Designing a small helical binder for a Vgr related protein

How does a small protein grip a surface that is mostly greasy and largely made of loops? This site, on a Vgr related protein from Pseudomonadota, presents aromatic rings, prolines, leucines and methionines, with arginines and exposed backbone among them. A binder has to cover the nonpolar patches without stranding polar groups away from water.

The target sequence: MRETDAPCPPGGERPLTAGECALVAEVFGGAVDPLPVRIRRRRWFPLQPTATVMAPMGHIHFAPGNPLYREDFSQAALPLQGLFVHEMVHVWQAQVRGRWWLPLMRHPFCRYAYAFRPGRPFTRYGIEQQAEIVRHAFMAKRGHPSPGAPPPELLQAILPFRQFPQFAPAQQAQ

The starting design, a 69-residue minibinder: NKIKEMLEFAKEMAKEFEKEFGEEKYKAAEKFVKKKLKSFNGKLLDLYEKLTKKYKGDYIFFFFLFLFF

Modelled complex:
Amino acid sequence: MRETDAPCPPGGERPLTAGECALVAEVFGGAVDPLPVRIRRRRWFPLQPTATVMAPMGHIHFAPGNPLYREDFSQAALPLQGLFVHEMVHVWQAQVRGRWWLPLMRHPFCRYAYAFRPGRPFTRYGIEQQAEIVRHAFMAKRGHPSPGAPPPELLQAILPFRQFPQFAPAQQAQ
Amino acid sequence: NKIKEMLEFAKEMAKEFEKEFGEEKYKAAEKFVKKKLKSFNGKLLDLYEKLTKKYKGDYIFFFFLFLFF
Repeated sequence: MRETDAPCPPGGERPLTAGECALVAEVFGGAVDPLPVRIRRRRWFPLQPTATVMAPMGHIHFAPGNPLYREDFSQAALPLQGLFVHEMVHVWQAQVRGRWWLPLMRHPFCRYAYAFRPGRPFTRYGIEQQAEIVRHAFMAKRGHPSPGAPPPELLQAILPFRQFPQFAPAQQAQ
Repeated sequence: NKIKEMLEFAKEMAKEFEKEFGEEKYKAAEKFVKKKLKSFNGKLLDLYEKLTKKYKGDYIFFFFLFLFF
């Protein structure tokens, strides 16, 4: 039995896969350290809803029965890759601000929707808005622009990540 | 049942926070969360104070952090 090929059991955890690390490098460049990151098939806190995904302290948490869990998000359907990218923004926020920053700073009125404003730096958008901006830019690069989102070149221009070439992960592994 | 699990988790997280940052920052975090509760809804601050008295625990602010998540 190959250890890295074994499914992560409910209740367990795993590091990012090689494909997931490549996706992180494509989106975040070197801004995120993928090595300490864990995908955990256990709730972060007891009342985490079964279908909710959270990355509050530098790791991504799925309830054990969450149907959105995948063994390798780099091979998942594009919307699930988008979900993974969104949660990795929260991992980035935790890595740059500290692992307690999100638990202390997040609140029930955090907005996901954003109004793009020329000249507003990325860091002036809200916690969830930042994650959505990055997800929208990623989805657009994959040929699936999000309805109502700004042109992807405008989003790319404000990202605080080193400009990453469009690696060919879809042409990958050849 | 789930409430007891939430309170035990809040207690564990509070211990972890205080171990990592010390008493001064713990008290600052508690003060910060109480301000957030008051700014959202004074009734949330009242509930916080009731629970803190009932469970005699300065860790109760972590319970409210999880409810906001």

At the outset, the binder's first helix lies against target residues Trp44 to Leu47, Met57, Arg99 and Trp100. Its second helix meets the stretch from Leu104 to Phe109, while its fourth helix and tail reach both regions. All structures here are models, and the effects on binding are estimates that no experiment has tested. Each candidate is made from the best design so far and compared with it.

What does Met13Ile do in the binder's first helix? It is predicted to weaken binding. The methionine rests against the target's Met57 and Trp100, whereas the isoleucine version yields no reliable model of the complex. Both are nonpolar, so a shorter, branched chain may simply be the wrong shape.

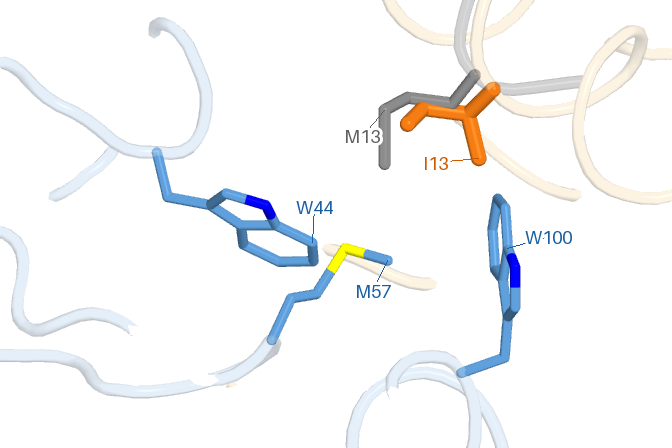
Met13Ile beside target Trp44, Met57 and Trp100, with the old side chain gray, the new one orange and target residues blue. The close-ups each come from a single predicted structure, whose polar contacts are dashed; the description keeps to bonds found in a majority of the models.

How about Glu5Val, near the start of that helix? It is predicted to be tolerated, with no clear gain. Valine touches the target's Pro46 just as glutamate does, suggesting that this contact needs no charge. Elsewhere, binder Met13 picks up Trp44 and Phe69 loses Leu102. Glu5 stays.

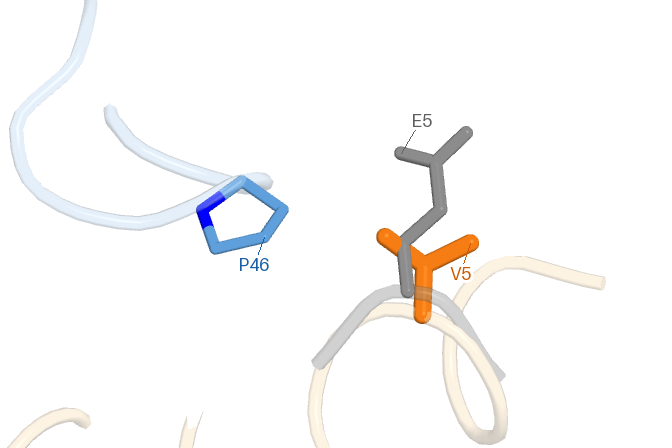
Glu5Val next to target Pro46.

What happens with Phe69Tyr, which adds a hydroxyl at the binder's tail? Predicted affinity is higher. Either ring nestles among target Trp44, Met54, Pro56, Leu102, Pro103 and Arg106, and either residue makes a backbone hydrogen bond with Arg106. The unchanged contacts leave the gain unexplained. Tyr69 is carried forward.

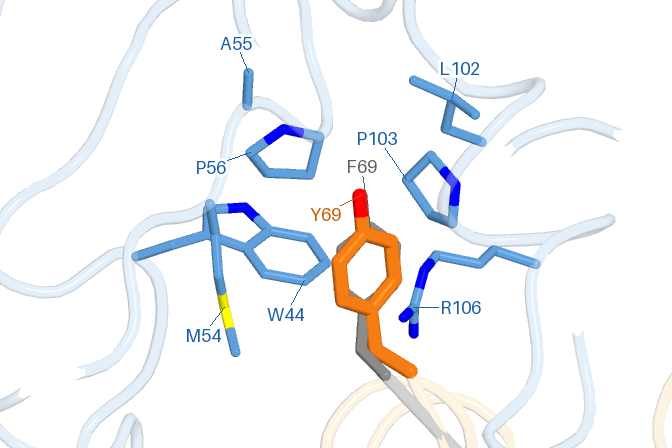
Phe69Tyr among target Trp44, Met54, Ala55, Pro56, Leu102, Pro103 and Arg106.

Where does Met6Arg, in the first helix, take us? This candidate is predicted to bind far more weakly. Methionine covers the target's Phe45, Pro46 and Leu47, and with arginine the binder finds no dependable placement. The likely difficulty is a bulky, charged group on a patch that offers nothing to compensate for lost water.

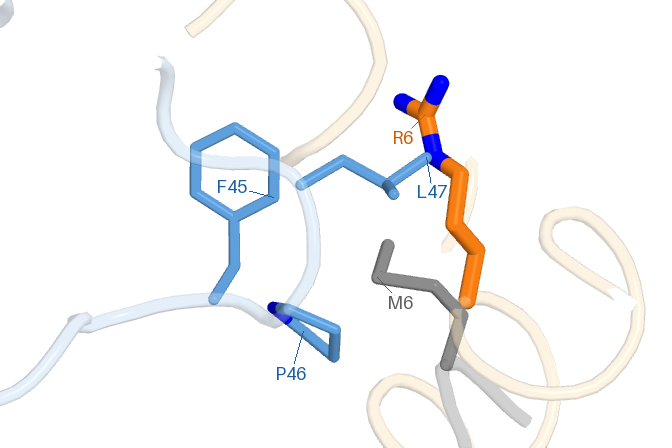
Met6Arg by target Phe45, Pro46 and Leu47.

What follows from Leu65Ala, in the fourth helix? It is expected to hurt. Leucine presses against target Leu104, while alanine only grazes Pro103 and Leu104. The neighboring binder residue Phe66 also trades Phe45 for Pro103. A lone methyl group probably leaves too much of this nonpolar surface uncovered.

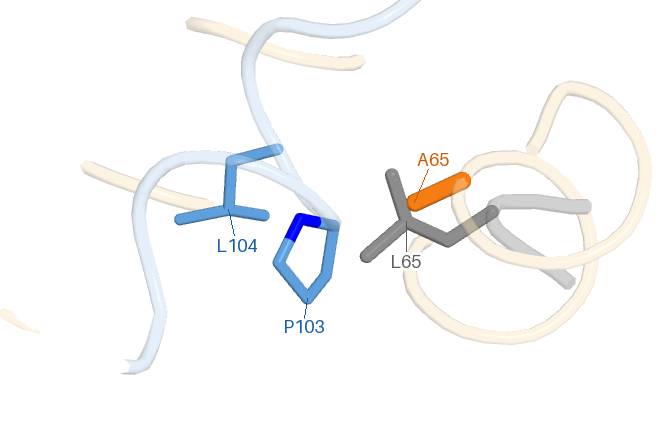
Leu65Ala alongside target Pro103 and Leu104.

And Phe66Tyr, one position along? Predicted affinity is lower. The ring still lies against target Trp44 and Phe45, although binder Glu16 stops leaning on Trp100. The contacts offer no clear cause, but the hydroxyl may be awkward in these nonpolar surroundings. The same substitution can evidently have opposite predicted effects at different positions.

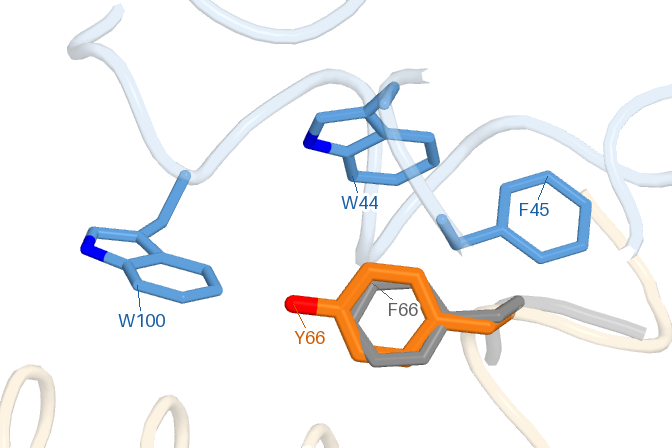
Phe66Tyr with target Trp44, Phe45 and Trp100.

How does Leu65Gln, a polar side chain in the fourth helix, fare? It is predicted to be damaging. Glutamine keeps the contact with target Leu104, adds Pro103, and hydrogen bonds to the backbone of Pro103, Leu104 and Arg106. Binder Phe17 and Phe62 gain Leu104 and Met13 gains Trp44, but Phe32 loses Leu104 and Tyr69 loses Leu102 and Pro103. The new bonds may not repay the cost of burying an amide and disturbing the tail.

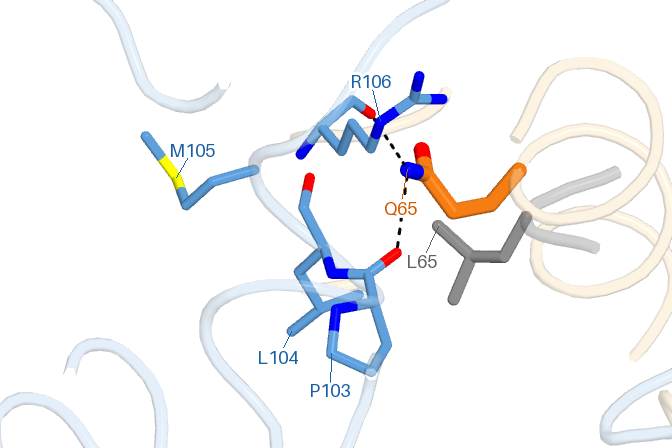
Leu65Gln near target Pro103, Leu104, Met105 and Arg106.

What if Glu5Lys reverses a charge in the first helix? Predicted affinity is essentially unchanged. Lysine meets target Pro46 as glutamate does, presumably through the hydrocarbon part of its side chain, leaving the charge free to face water. The mutation is not kept.

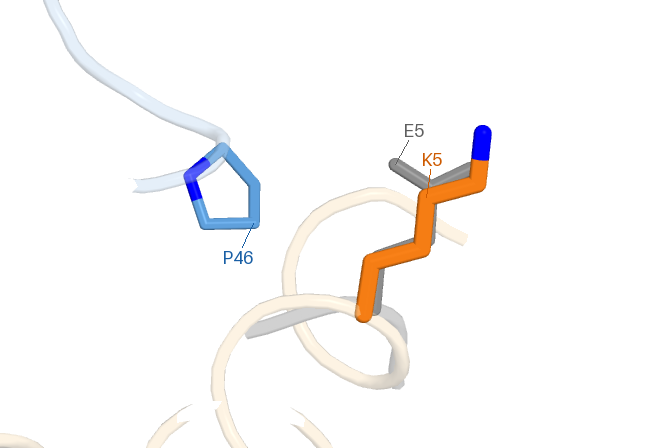
Glu5Lys next to target Pro46.

What about Glu20Ile, toward the far end of the first helix? It is predicted to weaken binding severely. Glutamate forms a salt bridge with target Arg99 and a hydrogen bond with Trp100. Isoleucine can supply neither, which probably explains why no trustworthy complex emerges.

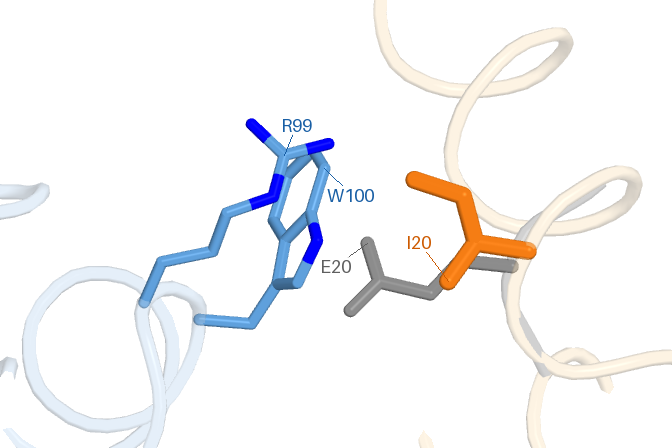
Glu20Ile laid onto the earlier design's pose, with target Arg99 and Trp100.

What does Ala29Trp bring to the second helix? This candidate is predicted to bind more weakly. Alanine only brushes target Leu104, and tryptophan makes full contact with it. However, binder Phe32 loses Leu104, Lys36 loses its hydrogen bond to the Arg106 backbone, and Tyr69 loses Leu102. The large ring seems to win its place by displacing other contacts.

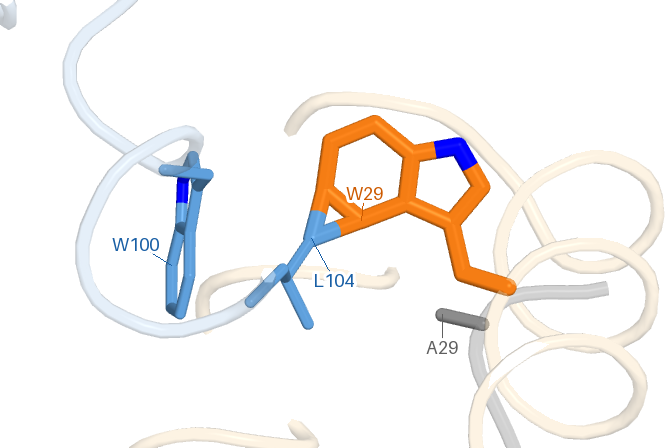
Ala29Trp beside target Trp100 and Leu104.

What comes of Ala10Ser + Tyr26Phe + Lys36Arg, spread over the first two helices? The combination is predicted to strengthen binding. Positions 10 and 26 have no persistent target contact before or after. Lys36 hydrogen bonds to the target backbone at Leu104 and Arg106, whereas Arg36 bonds to that of Leu104 and Met105 and lies against His107. Binder Phe32 loses Leu104. Arginine's flat, donor-rich end suits exposed carbonyls, but no candidate separates these mutations, so the credit belongs to the set. All three are carried forward.

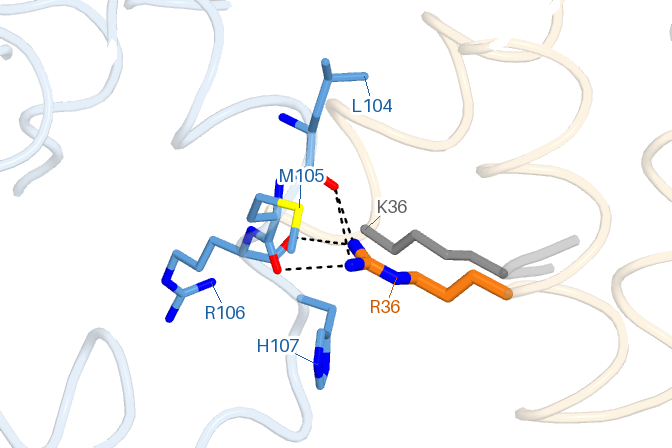
Lys36Arg with target Leu104, Met105, Arg106 and His107.

How does Glu20Met, with its flexible side chain, play out in the first helix? Predicted affinity is much lower. Methionine cannot replace the salt bridge to target Arg99 or the hydrogen bond to Trp100, and the binder has no convincing position. Since branched and unbranched replacements fare alike, the missing carboxylate looks like the common cause.

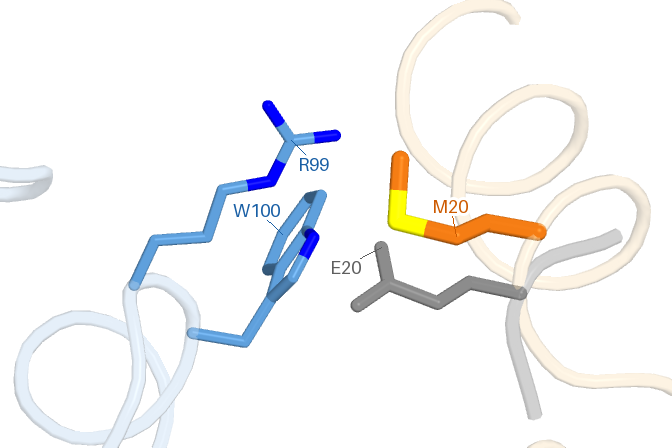
Glu20Met near target Arg99 and Trp100.

What is the effect of Met6Trp, earlier in the same helix? It is expected to hurt badly. Methionine's fit against target Phe45, Pro46 and Leu47 gives way to a complex that cannot be modeled with confidence. Tryptophan is uncharged, so charge cannot account for both this result and arginine's. The space may call for a slim, pliable nonpolar chain.

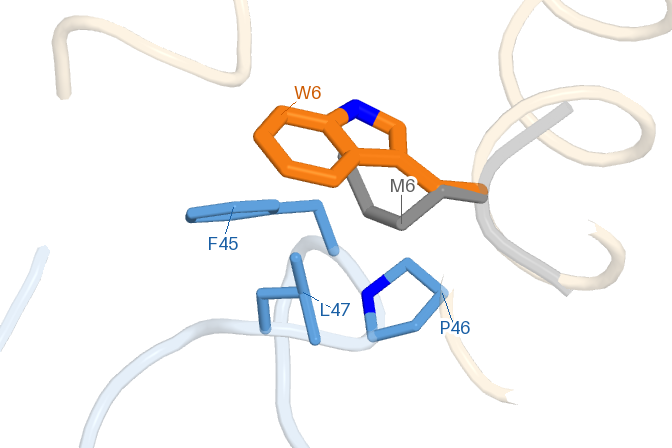
Met6Trp by target Phe45, Pro46 and Leu47.

What if Phe66Val removes a ring from the fourth helix? It is predicted to be tolerated, ending up about level. Valine still reaches target Trp44 and Phe45, and binder Met13 gains Trp44. Taken with the tyrosine result, this suggests that nonpolar character matters more here than aromaticity. Phe66 remains.

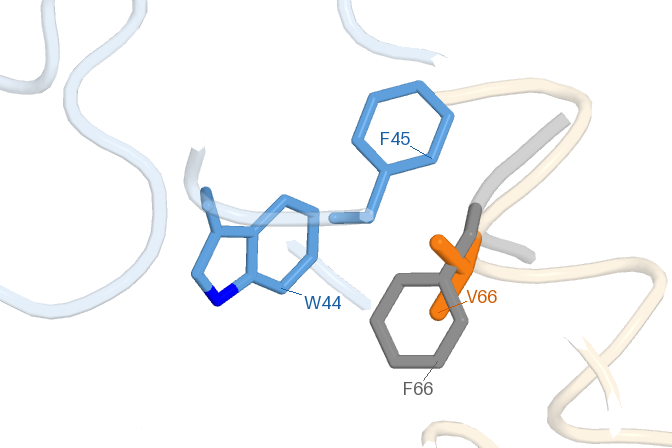
Phe66Val against target Trp44 and Phe45.

What do we get from Phe17Gly + Glu20Gln + Leu65Ile, across the first and fourth helices? Together they are predicted to be highly damaging. Beforehand, Phe17 covers target Trp100 and Leu104, Glu20 engages Arg99 and Trp100, and Leu65 sits on Pro103 and Leu104. Afterward there is no reliable complex. Glycine removes a ring and tends to loosen helices, glutamine removes a charge, and isoleucine alters shape. Any or all could be responsible.

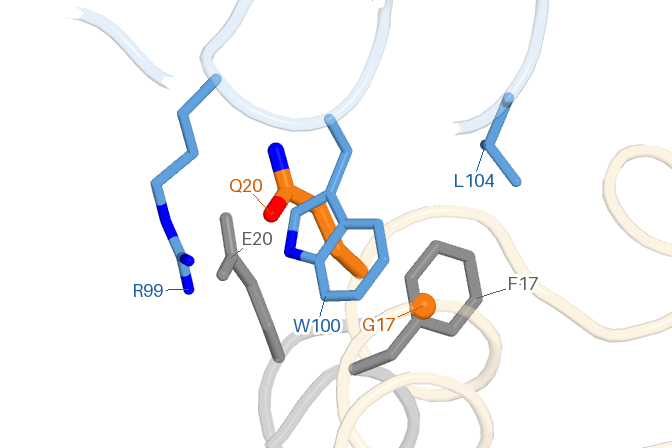
Glu20Gln and Phe17Gly with target Arg99, Trp100 and Leu104.

How about Glu5Asn, a short, neutral side chain in the first helix? It is expected neither to help nor to hurt. Asparagine keeps the contact with target Pro46. Acidic, basic, nonpolar and neutral polar residues all perform similarly here, as one might expect at an interface's rim. Glu5 is retained.

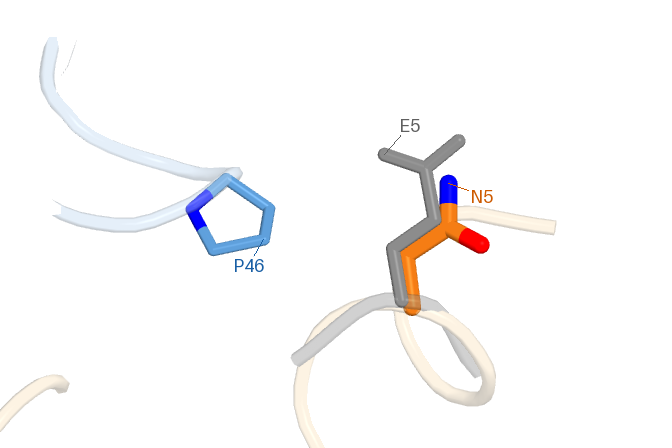
Glu5Asn next to target Pro46.

What happens with Phe21Asn, at the end of the first helix? It is predicted to be advantageous. Phenylalanine lies against target Trp100, which asparagine scarcely reaches, so the contacts do not explain the gain. Perhaps a small polar residue suits the helix end or eases crowding around Trp100. Asn21 is carried forward.

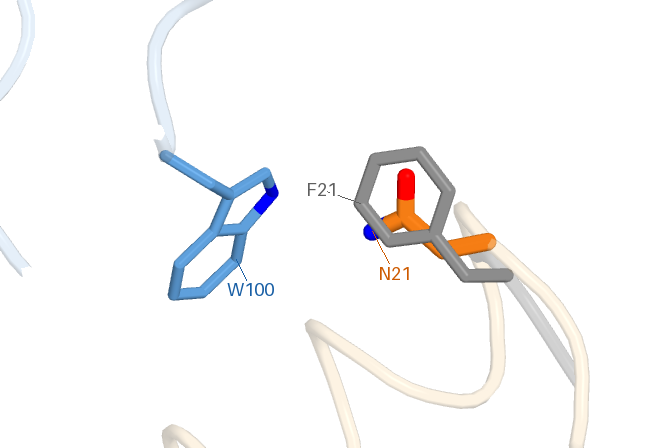
Phe21Asn beside target Trp100.

And Met6Phe + Phe32Arg + Tyr69Phe, in the first helix, second helix and tail? This candidate is predicted to bind much more weakly. Each position keeps its target partners: Phe45, Pro46 and Leu47 for residue 6, Met105 for residue 32, and the pocket around Trp44 and Pro103 for residue 69. Elsewhere, binder Phe40 loses His107 and Phe66 loses Phe45. The set undoes an earlier predicted gain, adds bulk at a sensitive position and puts a charge beside a methionine, but these effects cannot be disentangled.

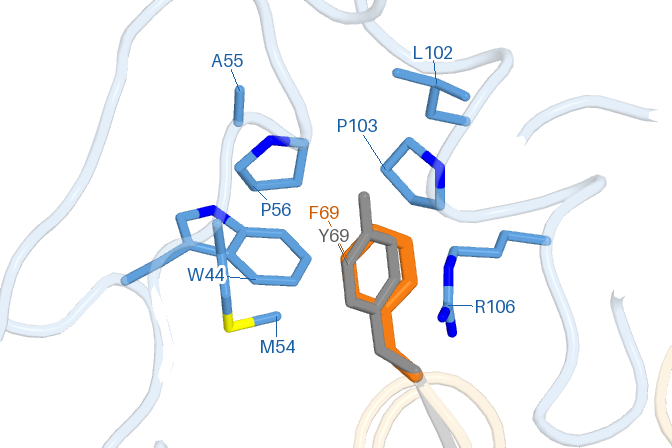
Tyr69Phe among target Trp44, Met54, Ala55, Pro56, Leu102, Pro103 and Arg106.

The best design overall therefore carries Ala10Ser + Phe21Asn + Tyr26Phe + Lys36Arg + Phe69Tyr. Its interface is modeled with confidence, and it is predicted to bind far more tightly than the starting design.

Its sequence: NKIKEMLEFSKEMAKEFEKENGEEKFKAAEKFVKKRLKSFNGKLLDLYEKLTKKYKGDYIFFFFLFLFY

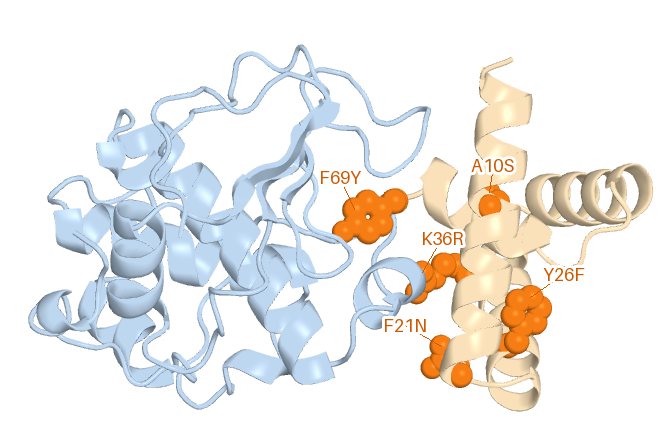
The whole final complex, with the target pale blue, the binder pale orange and side chains that differ from the start as orange spheres.

So what does this target want from a binder? The predictions favor nonpolar side chains of the right shape: methionine at binder position 6 against target Phe45, Pro46 and Leu47, methionine at 13 against Met57 and Trp100, and leucine at 65 against Pro103 and Leu104. Tyrosine is preferred over phenylalanine at 69, while position 66 accepts phenylalanine or valine. Binder phenylalanines 9, 17, 32, 40, 62 and 68 extend the modeled contact surface, though none is tested alone.

Among polar groups, the predictions favor glutamate at 20, facing target Arg99 and Trp100, with binder Glu16 also pairing with Arg99. Arginine at 36 fits the target backbone from Leu104 to Arg106, although its support comes only in combination with Ser10 and Phe26. Asparagine is preferred over phenylalanine at 21, and position 5 accepts every replacement tried.

The predictions argue against arginine or tryptophan at 6, isoleucine at 13, nonpolar residues at 20, tryptophan at 29, alanine or glutamine at 65, and tyrosine at 66. They favor preserving the close nonpolar fit and the charge pairing beside it over adding contacts that disturb their neighbors.